# Study Questions on a Binder Interface: Putative Pre-16S rRNA Nuclease

The target is a putative pre-16S rRNA nuclease from Gammaproteobacteria.

Target sequence: MVWRGRPLVTEQPATLLAFDYGEASIGVAVGQTLTCTANPLGCVRVKQHRPQWHLIDQFISTWQPDALVVGVPVHMDGSEQPMTHAARRFMKKLEQRFSLPVHASDERLSTREAQSRLEELNRPHDSDDPIAAQIILEGWLANQGSTP

Starting binder sequence: SEEEREELKEAAERALERARSGGFRSWDDVARELYGEDFAEYVRVLGRPVTKDDLAWSFFDDPDDTKRYLEESRDLSDKEAAIRFLELLLRQLQ

Predicted complex (target, then binder):
Amino acid sequence: MVWRGRPLVTEQPATLLAFDYGEASIGVAVGQTLTCTANPLGCVRVKQHRPQWHLIDQFISTWQPDALVVGVPVHMDGSEQPMTHAARRFMKKLEQRFSLPVHASDERLSTREAQSRLEELNRPHDSDDPIAAQIILEGWLANQGSTP
Amino acid sequence: SEEEREELKEAAERALERARSGGFRSWDDVARELYGEDFAEYVRVLGRPVTKDDLAWSFFDDPDDTKRYLEESRDLSDKEAAIRFLELLLRQLQ
Repeated sequence: MVWRGRPLVTEQPATLLAFDYGEASIGVAVGQTLTCTANPLGCVRVKQHRPQWHLIDQFISTWQPDALVVGVPVHMDGSEQPMTHAARRFMKKLEQRFSLPVHASDERLSTREAQSRLEELNRPHDSDDPIAAQIILEGWLANQGSTP
Repeated sequence: SEEEREELKEAAERALERARSGGFRSWDDVARELYGEDFAEYVRVLGRPVTKDDLAWSFFDDPDDTKRYLEESRDLSDKEAAIRFLELLLRQLQ
């Protein structure tokens, strides 16, 4: 006889963390595939242009994500820039440190959208990093929610 | 930046000189040189003694280099591992 109330075990809902990689800080957001929602969490400080990995460890330990998403900046014409290479190195470090799948998401418009959201909330001077990470994750979830 | 790279190179050179001359007592000594004035905040947030894993993940650009270093240094003393870490970091900073 089948399980009585948990068919969702077979749908494999997932918790995700998203990162907006930057030279001074990394924005962090969490999301759920079941609800297709994301929420900003905060920032990971970057010291001497290097992230403090133990802070990232804390987000991973707290949220126990099934996969990670990193915004990858490219120019609007698709060409790469120095931050593109830095983001890809960060993705490789995440994958090798945590043994989790790491996905790239296009962030070409996420910073602009985050700044617009802060202006709409009458918070134009707050850090946009966690909001940018939220937008990155929302975009990624929207693309995964598309029918096959 | 170029200025930050040169500052890091000089800090790594000082740490290497100290380690080779018998001044190594723990990985905190290496971190103190590399983080400079940021060291106090770094260790406050870390909340435990610094390890070679902490520094290799933070300071090597390529995680393949991090993993290779951690494997190579598995059987080294902390002093020997620190000297090797600093030599590799200086090579990266060239």

Every structure and binding effect described here is a computed prediction; nothing was measured in a laboratory.

## Where helices 2, 3 and 4 face the target

Problem: The starting design is the first baseline. Its Tyr42, on helix 3, packs against the target's Gln52, and its Asp53, on helix 4, forms a salt bridge with the target's Arg97. A variant carries Y42F and D53W together. How does it fare?

Solution: It is predicted to bind far worse, so the baseline stays as it was; only a variant that comes out ahead replaces it. The model gives no reliable placement for either new side chain. Tryptophan has no charge to pair with Arg97, which probably hurts, but the two mutations are not separated here.

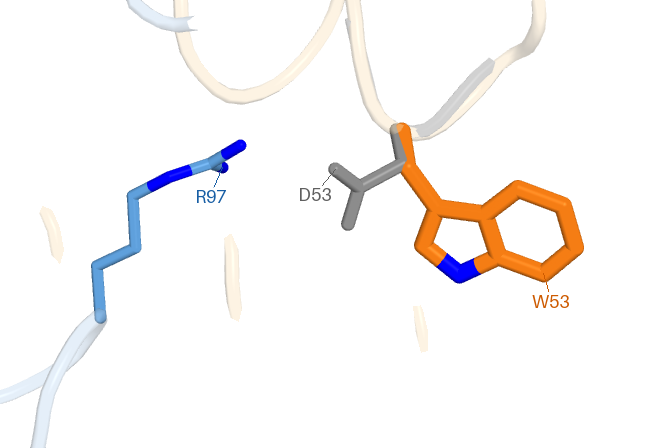
Close-up of D53W laid onto the earlier design's pose, with the old side chain gray, the new one orange and the target's Arg97 blue. Throughout, dashed lines are the polar contacts of just the one model drawn; only those that persist from model to model count as bonds in the text.

Problem: Leu34 sits on the binder's helix 2 and makes no steady contact with the target. What does L34F do?

Solution: The mutation is predicted to be beneficial, and the baseline now carries Phe34. The new ring only grazes the target's Lys47. Elsewhere, the binder's Tyr42 gains a backbone hydrogen bond to Gln52 and its Ser58 side chain gains one to the backbone of Pro51, while Asp38 loses its packing on Lys47. The larger aromatic ring may act indirectly, by supporting the binder's own shape, but the contacts don't prove it.

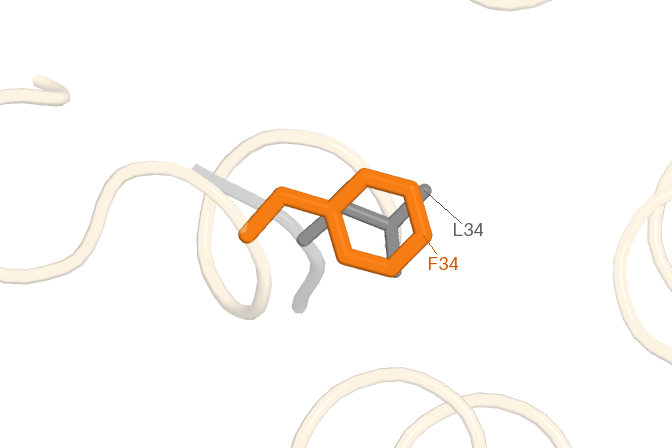
Close-up of L34F, where no target residue is close enough to be drawn.

## The middle of helix 3 and the loop after it

Problem: Ala11, on the binder's helix 1, touches nothing steadily on the target. Leu46, on helix 3, packs against the target's His54. What follows from A11R plus L46Y?

Solution: This variant comes out far behind in the prediction. Arg11 still makes no steady contact. Tyr46 keeps His54 and adds packing and a hydrogen bond to the target's Asp57, yet its neighbors shift: the binder's Tyr42 trades Gln52 for His54, Val45 moves onto His54 and Gln58, and Tyr35 leaves Lys47. The bulkier, more polar Tyr46 may disturb the helix's fit, though Arg11 cannot be ruled out.

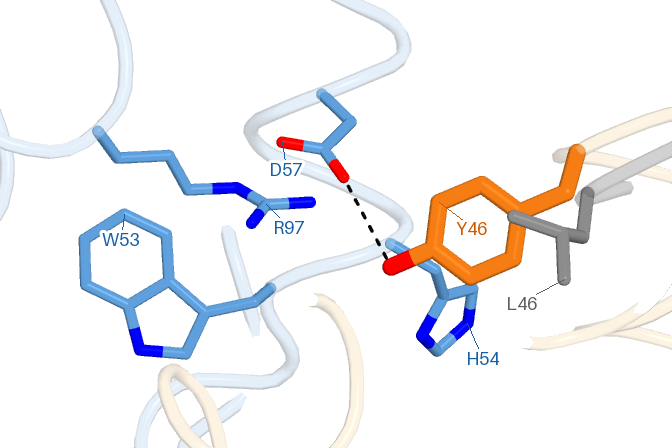
Close-up of L46Y, with the old binder laid onto the new pose and the target's Trp53, His54, Asp57 and Arg97 drawn.

Problem: Leu46 is again the contact with the target's His54, while Lys79, on helix 6, has no steady target contact. How do L46R and K79R perform together?

Solution: They are predicted to be strongly deleterious as a pair. Arg46 still packs on His54, and Arg79 remains without steady contact, but the binder's Tyr42 loses its backbone hydrogen bond to Gln52. A positive charge at position 46 faces a target surface already rich in arginine and lysine, a plausible cost. K79R keeps the charge it replaces, but its share is untested.

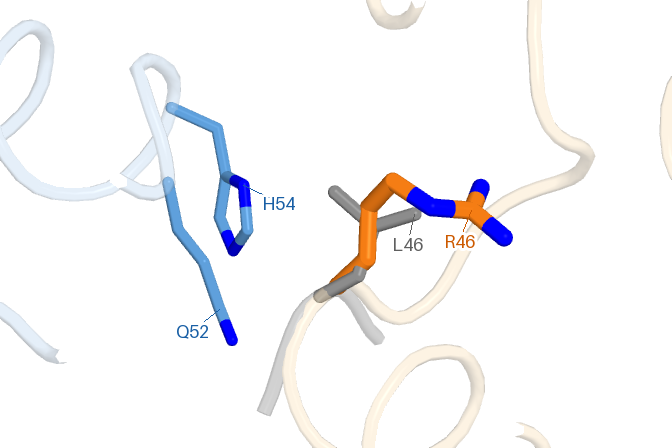
Close-up of L46R, with the target's Gln52 and His54 drawn.

Problem: On helix 3, the binder's Glu41 only brushes the target's Arg45, and Tyr42 packs on Gln52 while making a backbone hydrogen bond to it. Do E41I and Y42F help?

Solution: The variant is predicted to bind worse. Ile41 still brushes Arg45 and Phe42 still packs on Gln52, but the backbone hydrogen bond is gone. That loss may explain the result. Because the bond belonged to the backbone, the missing tyrosine hydroxyl is not a direct explanation, and neither mutation can be blamed alone.

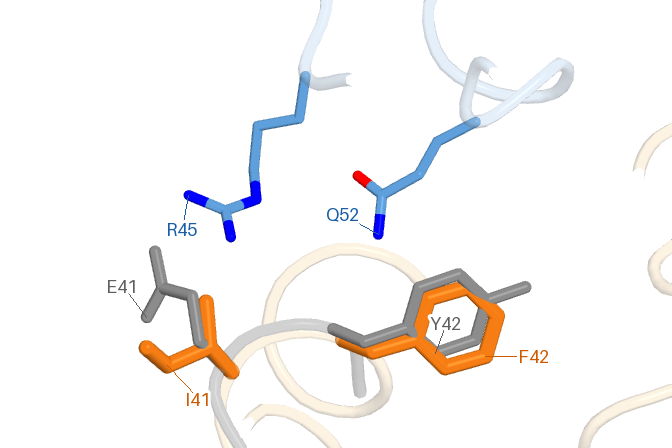
Close-up of Y42F and E41I, with the target's Arg45 and Gln52 drawn.

Problem: Consider L46F with D53A. In the baseline, Leu46 packs on the target's His54 and Asp53 holds Arg97 through a salt bridge. What is the outcome?

Solution: The prediction puts this variant far behind. Neither new side chain is placed with confidence, so there are no new contacts to interpret. Alanine cannot form a salt bridge with Arg97, a likely part of the loss; the effect of Phe46 remains unresolved.

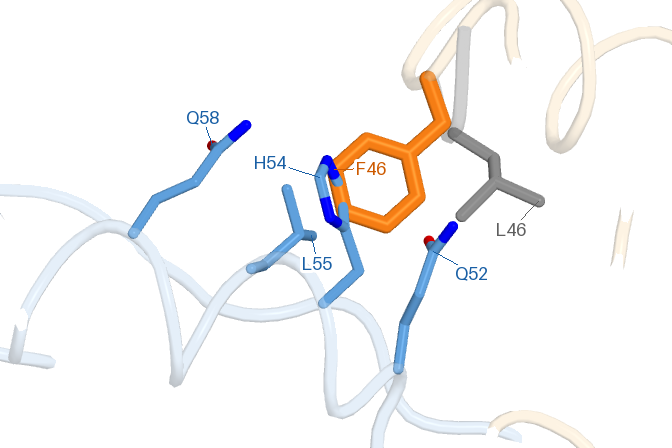
Close-up of L46F laid onto the earlier design's pose, with the target's Gln52, His54, Leu55 and Gln58 drawn.

Problem: Arg48 lies in the binder's loop after helix 3 and makes only slight contact with the target's His54. What does R48Q change?

Solution: On its own, this mutation is predicted to be strongly deleterious. Yet the binder's Gln48 gains both a hydrogen bond to His54 and packing against it. The contacts therefore don't explain the result; they show that a local gain need not mean better predicted binding.

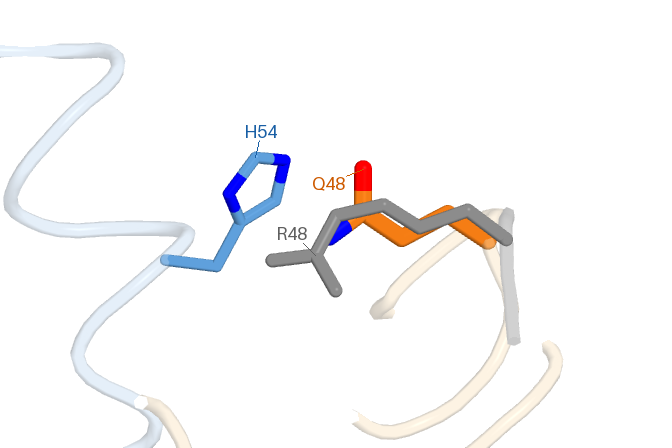
Close-up of R48Q, with the target's His54 drawn.

Problem: Now L46Q is tried alone, replacing the leucine that packs on the target's His54 with a polar, uncharged side chain. Where does it land?

Solution: It is predicted to be neutral, and the baseline keeps Leu46. Gln46 still packs on His54, adds a backbone hydrogen bond to it, and forms another hydrogen bond with Gln52. The binder's Arg48 also gains packing and a hydrogen bond to His54. These polar gains may offset the loss of a greasy side chain.

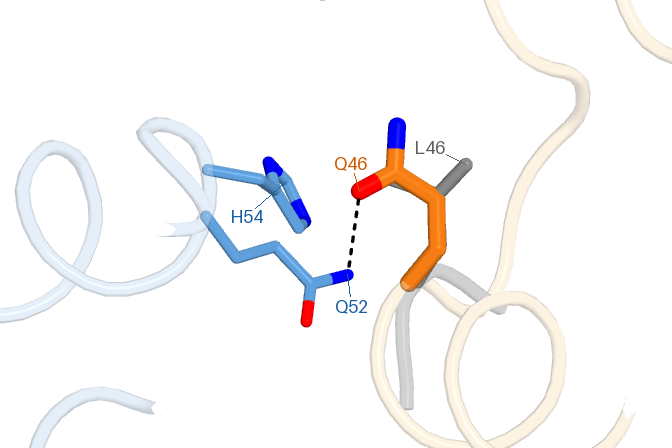
Close-up of L46Q, with the target's Gln52 and His54 drawn.

## Helices 4 and 5, then helix 1

Problem: Trp57, on the binder's helix 4, packs across the target's Trp53, Lys93, Gln96 and Arg97, with backbone hydrogen bonds to Trp53 and Lys93. Lys67, on helix 5, hydrogen-bonds to Gln96. What happens with W57N and K67H?

Solution: The variant is predicted to bind far worse, with no dependable placement for Asn57 or His67. Asparagine is much smaller than tryptophan and has no aromatic ring, so it probably cannot cover the same surface. The pair leaves the cost of His67 unknown.

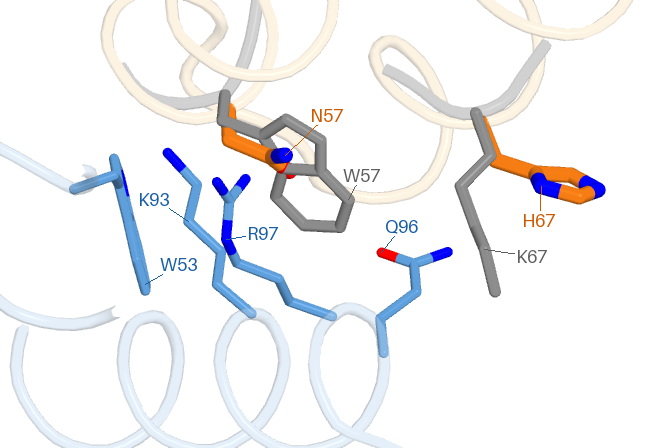
Close-up of W57N and K67H, with the target's Trp53, Lys93, Gln96 and Arg97 drawn.

Problem: Take position 67 by itself. What if K67M removes the lysine that hydrogen-bonds to the target's Gln96?

Solution: The change comes out level with the baseline, which is kept. Met67 has no steady target contact, so the lost hydrogen bond appears to matter little in the prediction. Methionine is not histidine, however, so this doesn't settle what His67 did.

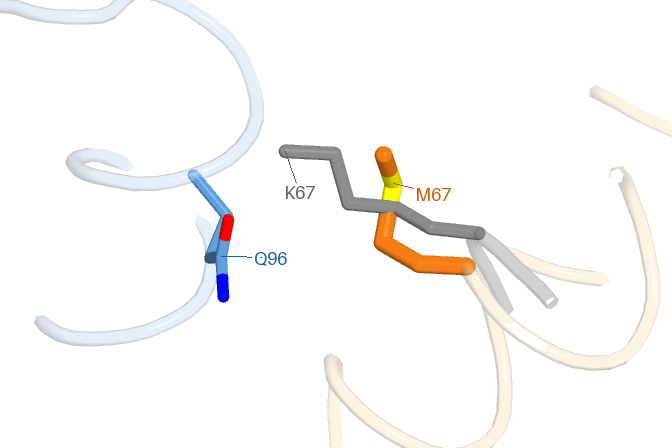
Close-up of K67M, with the target's Gln96 drawn.

Problem: Leu8, on the binder's helix 1, barely reaches the target's Arg50. Does L8Y improve matters with a larger, more polar side chain?

Solution: No: it falls far behind in the prediction. Tyr8 does hydrogen-bond to the target's Gln48 and pack on both Gln48 and Arg50. Nothing in these contacts accounts for the loss.

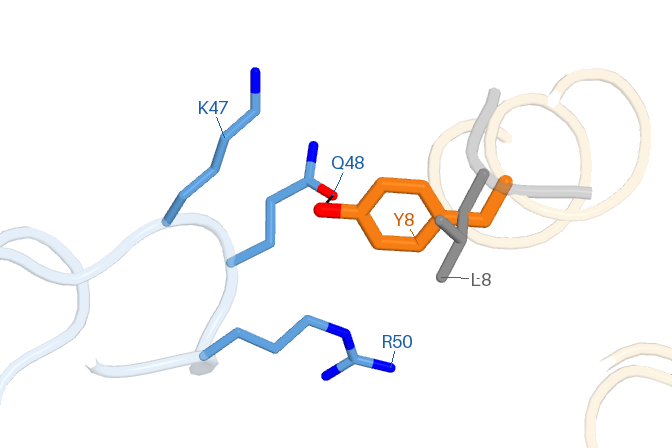
Close-up of L8Y, with the target's Lys47, Gln48 and Arg50 drawn.

## Back along helices 2, 3 and 4

Problem: The baseline's Phe34, on helix 2, just grazes the target's Lys47. What does F34I do?

Solution: It is predicted to bind worse. Ile34 has no steady target contact. Together with the earlier leucine-to-phenylalanine result, this suggests that position 34 favors an aromatic ring, even though the ring hardly meets the target.

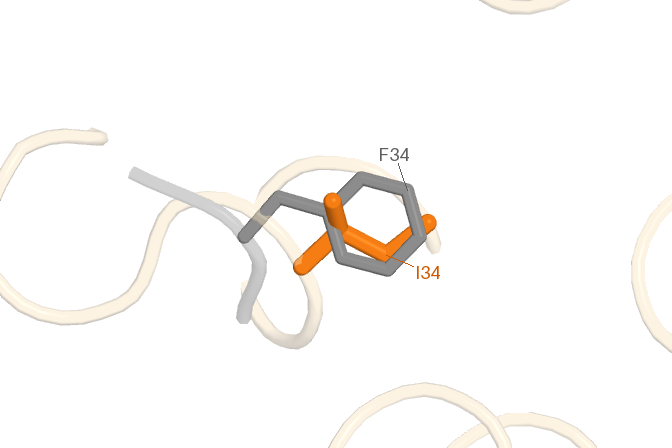
Close-up of F34I, where no target residue is close enough to be drawn.

Problem: Glu41, on helix 3, touches the target's Arg45 only lightly. How does E41T alone compare?

Solution: The mutation is predicted to be strongly deleterious. Thr41 makes no steady target contact, and the neighboring Tyr42 loses its backbone hydrogen bond to Gln52. Threonine's shorter side chain probably cannot reach Arg45.

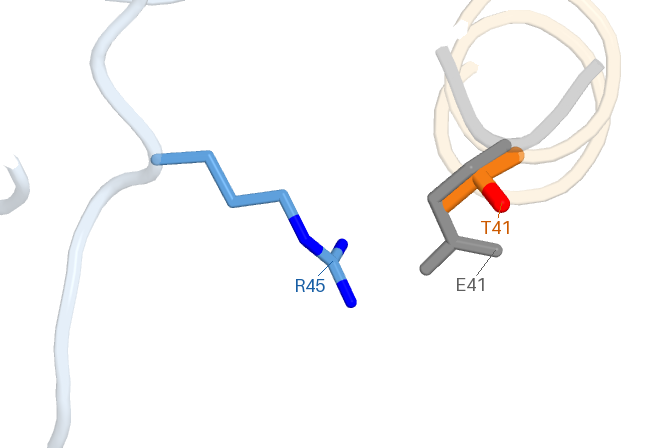
Close-up of E41T, with the target's Arg45 drawn.

Problem: Tyr35, on helix 2, packs on the target's Lys47, while Leu46 packs on His54. Y35E and L46E put a negative charge at each position. Is that a good exchange?

Solution: This variant comes out far behind. Glu35 only skims Lys47, Glu46 only skims the target's Gln58, and the binder's Tyr42 loses its backbone hydrogen bond to Gln52. Opposite charge near Lys47 seems not to replace the tyrosine's broad packing, but the two mutations remain entangled.

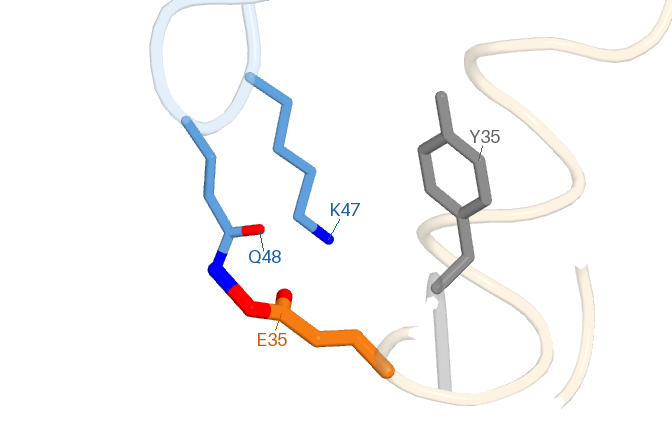
Close-up of Y35E, with the old binder laid onto the new pose and the target's Lys47 and Gln48 drawn.

Problem: D53F tests position 53 alone, replacing the aspartate that forms a salt bridge with the target's Arg97. What is the result?

Solution: It is predicted to bind far worse. Phe53 barely meets Arg97. The binder's Ser1 gains a backbone hydrogen bond to His49, but Tyr35 loses Lys47, Trp57 loses its backbone hydrogen bond to Trp53, and Ser58 loses its hydrogen bond to the backbone of Pro51. The missing negative charge opposite Arg97 is the likely root.

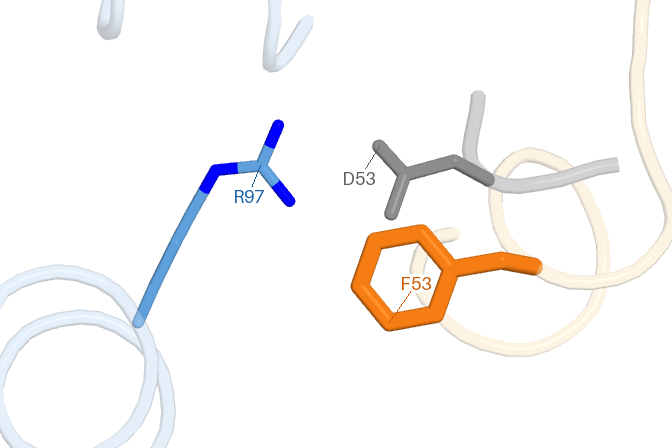
Close-up of D53F, with the target's Arg97 drawn.

Problem: Glu41 brushes the target's Arg45, and Phe59, on helix 4, packs on Arg50. What do E41Q and F59W do together?

Solution: They come out ahead in the prediction, and both enter the baseline. Gln41 now packs on Arg45, and Trp59 spreads over Lys47, Gln48 and Arg50. Tryptophan's larger aromatic surface may help, but the gain belongs to the pair.

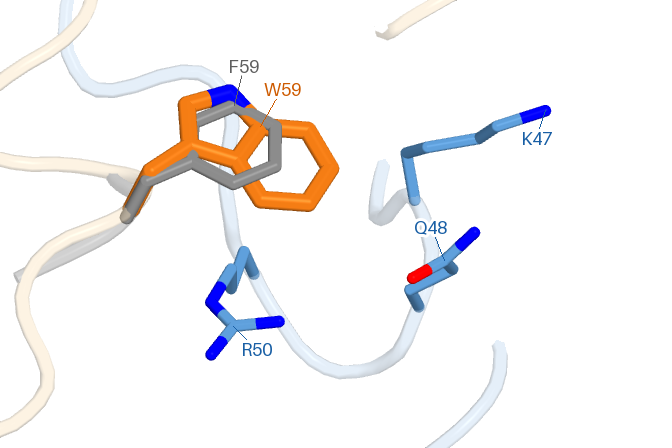
Close-up of F59W, with the target's Lys47, Gln48 and Arg50 drawn.

Problem: Ser58, at the end of helix 4, makes a backbone hydrogen bond to the target's Arg50 and a side-chain one to the backbone of Pro51. Phe60, in the next loop, makes a backbone hydrogen bond to Lys93. What do S58E and F60T do?

Solution: The pair is predicted to be deleterious. Thr60 keeps its backbone bond, but Glu58 loses both of serine's and packs on Gln52 and Trp53 instead. The binder's Tyr42 and Val45 also lose contacts with Gln52. The larger, charged Glu58 may crowd this spot, though Thr60 could contribute.

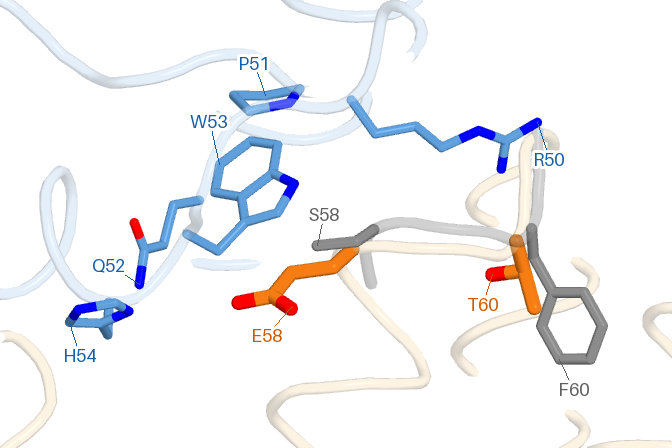
Close-up of S58E and F60T, with the target's Arg50, Pro51, Gln52, Trp53 and His54 drawn.

Problem: Two binder residues meet the target's Lys47: Tyr35 by packing and Asp38, on helix 3, by a salt bridge. What if Y35L and D38L replace both?

Solution: The variant is predicted to bind far worse, with neither leucine confidently placed. Leucine offers no charge to pair with Lys47, a probable loss, but the separate costs are unknown.

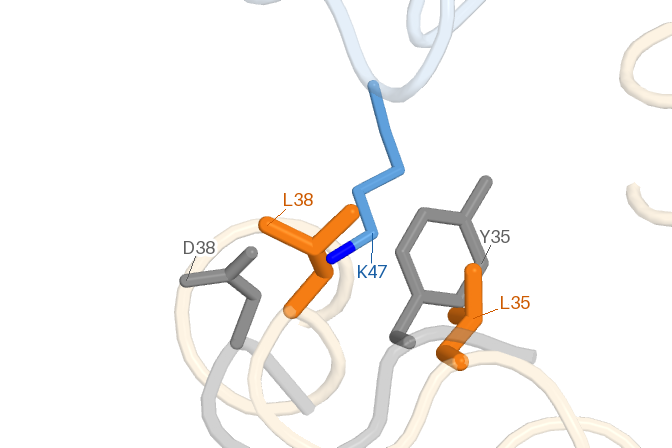
Close-up of D38L and Y35L laid onto the earlier design's pose, with the target's Lys47 drawn.

## The whole interface

The best design overall is the last baseline, carrying L34F, E41Q and F59W. It is predicted to bind far better than the starting design.

Final binder sequence: SEEEREELKEAAERALERARSGGFRSWDDVAREFYGEDFAQYVRVLGRPVTKDDLAWSWFDDPDDTKRYLEESRDLSDKEAAIRFLELLLRQLQ

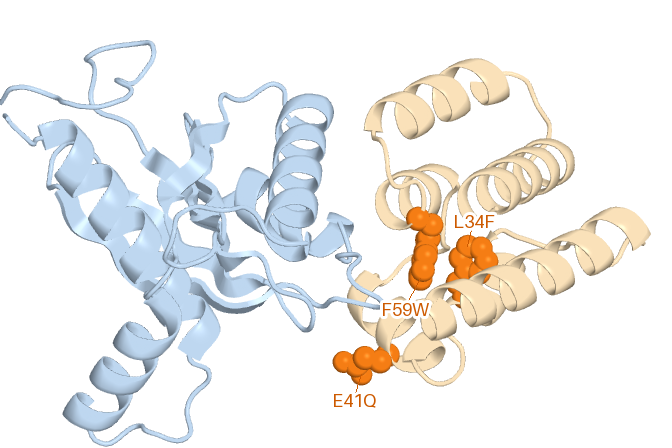
The whole final complex, with the target pale blue, the binder pale orange and the side chains that differ from the start shown as orange spheres.

## What this target wants from a binder

The predictions favor a binder that answers a strongly positive surface with acids and broad aromatic rings. Position 53 has the clearest demand: aspartate opposite Arg97, since phenylalanine alone is far worse and variants with tryptophan or alanine also fail. Asp38, Asp61, Asp62 and Asp64 pair with Lys47, Arg50 and Lys92 in the final model, but the last three were never varied.

Large aromatic side chains suit positions 57 and 59, and probably 35, though the evidence there comes from paired mutations. Position 34 favors phenylalanine over leucine or isoleucine. At position 46, leucine or glutamine serves equally well; variants with charged or aromatic replacements fare badly, always alongside another mutation. Position 41 does poorly with threonine, while glutamine is accepted with Trp59. Position 67 tolerates methionine.

Leu8 and Arg48 are best left alone, even though their replacements gain contacts. That is the broader caution: judge a mutation by the whole predicted interface, not by one new hydrogen bond.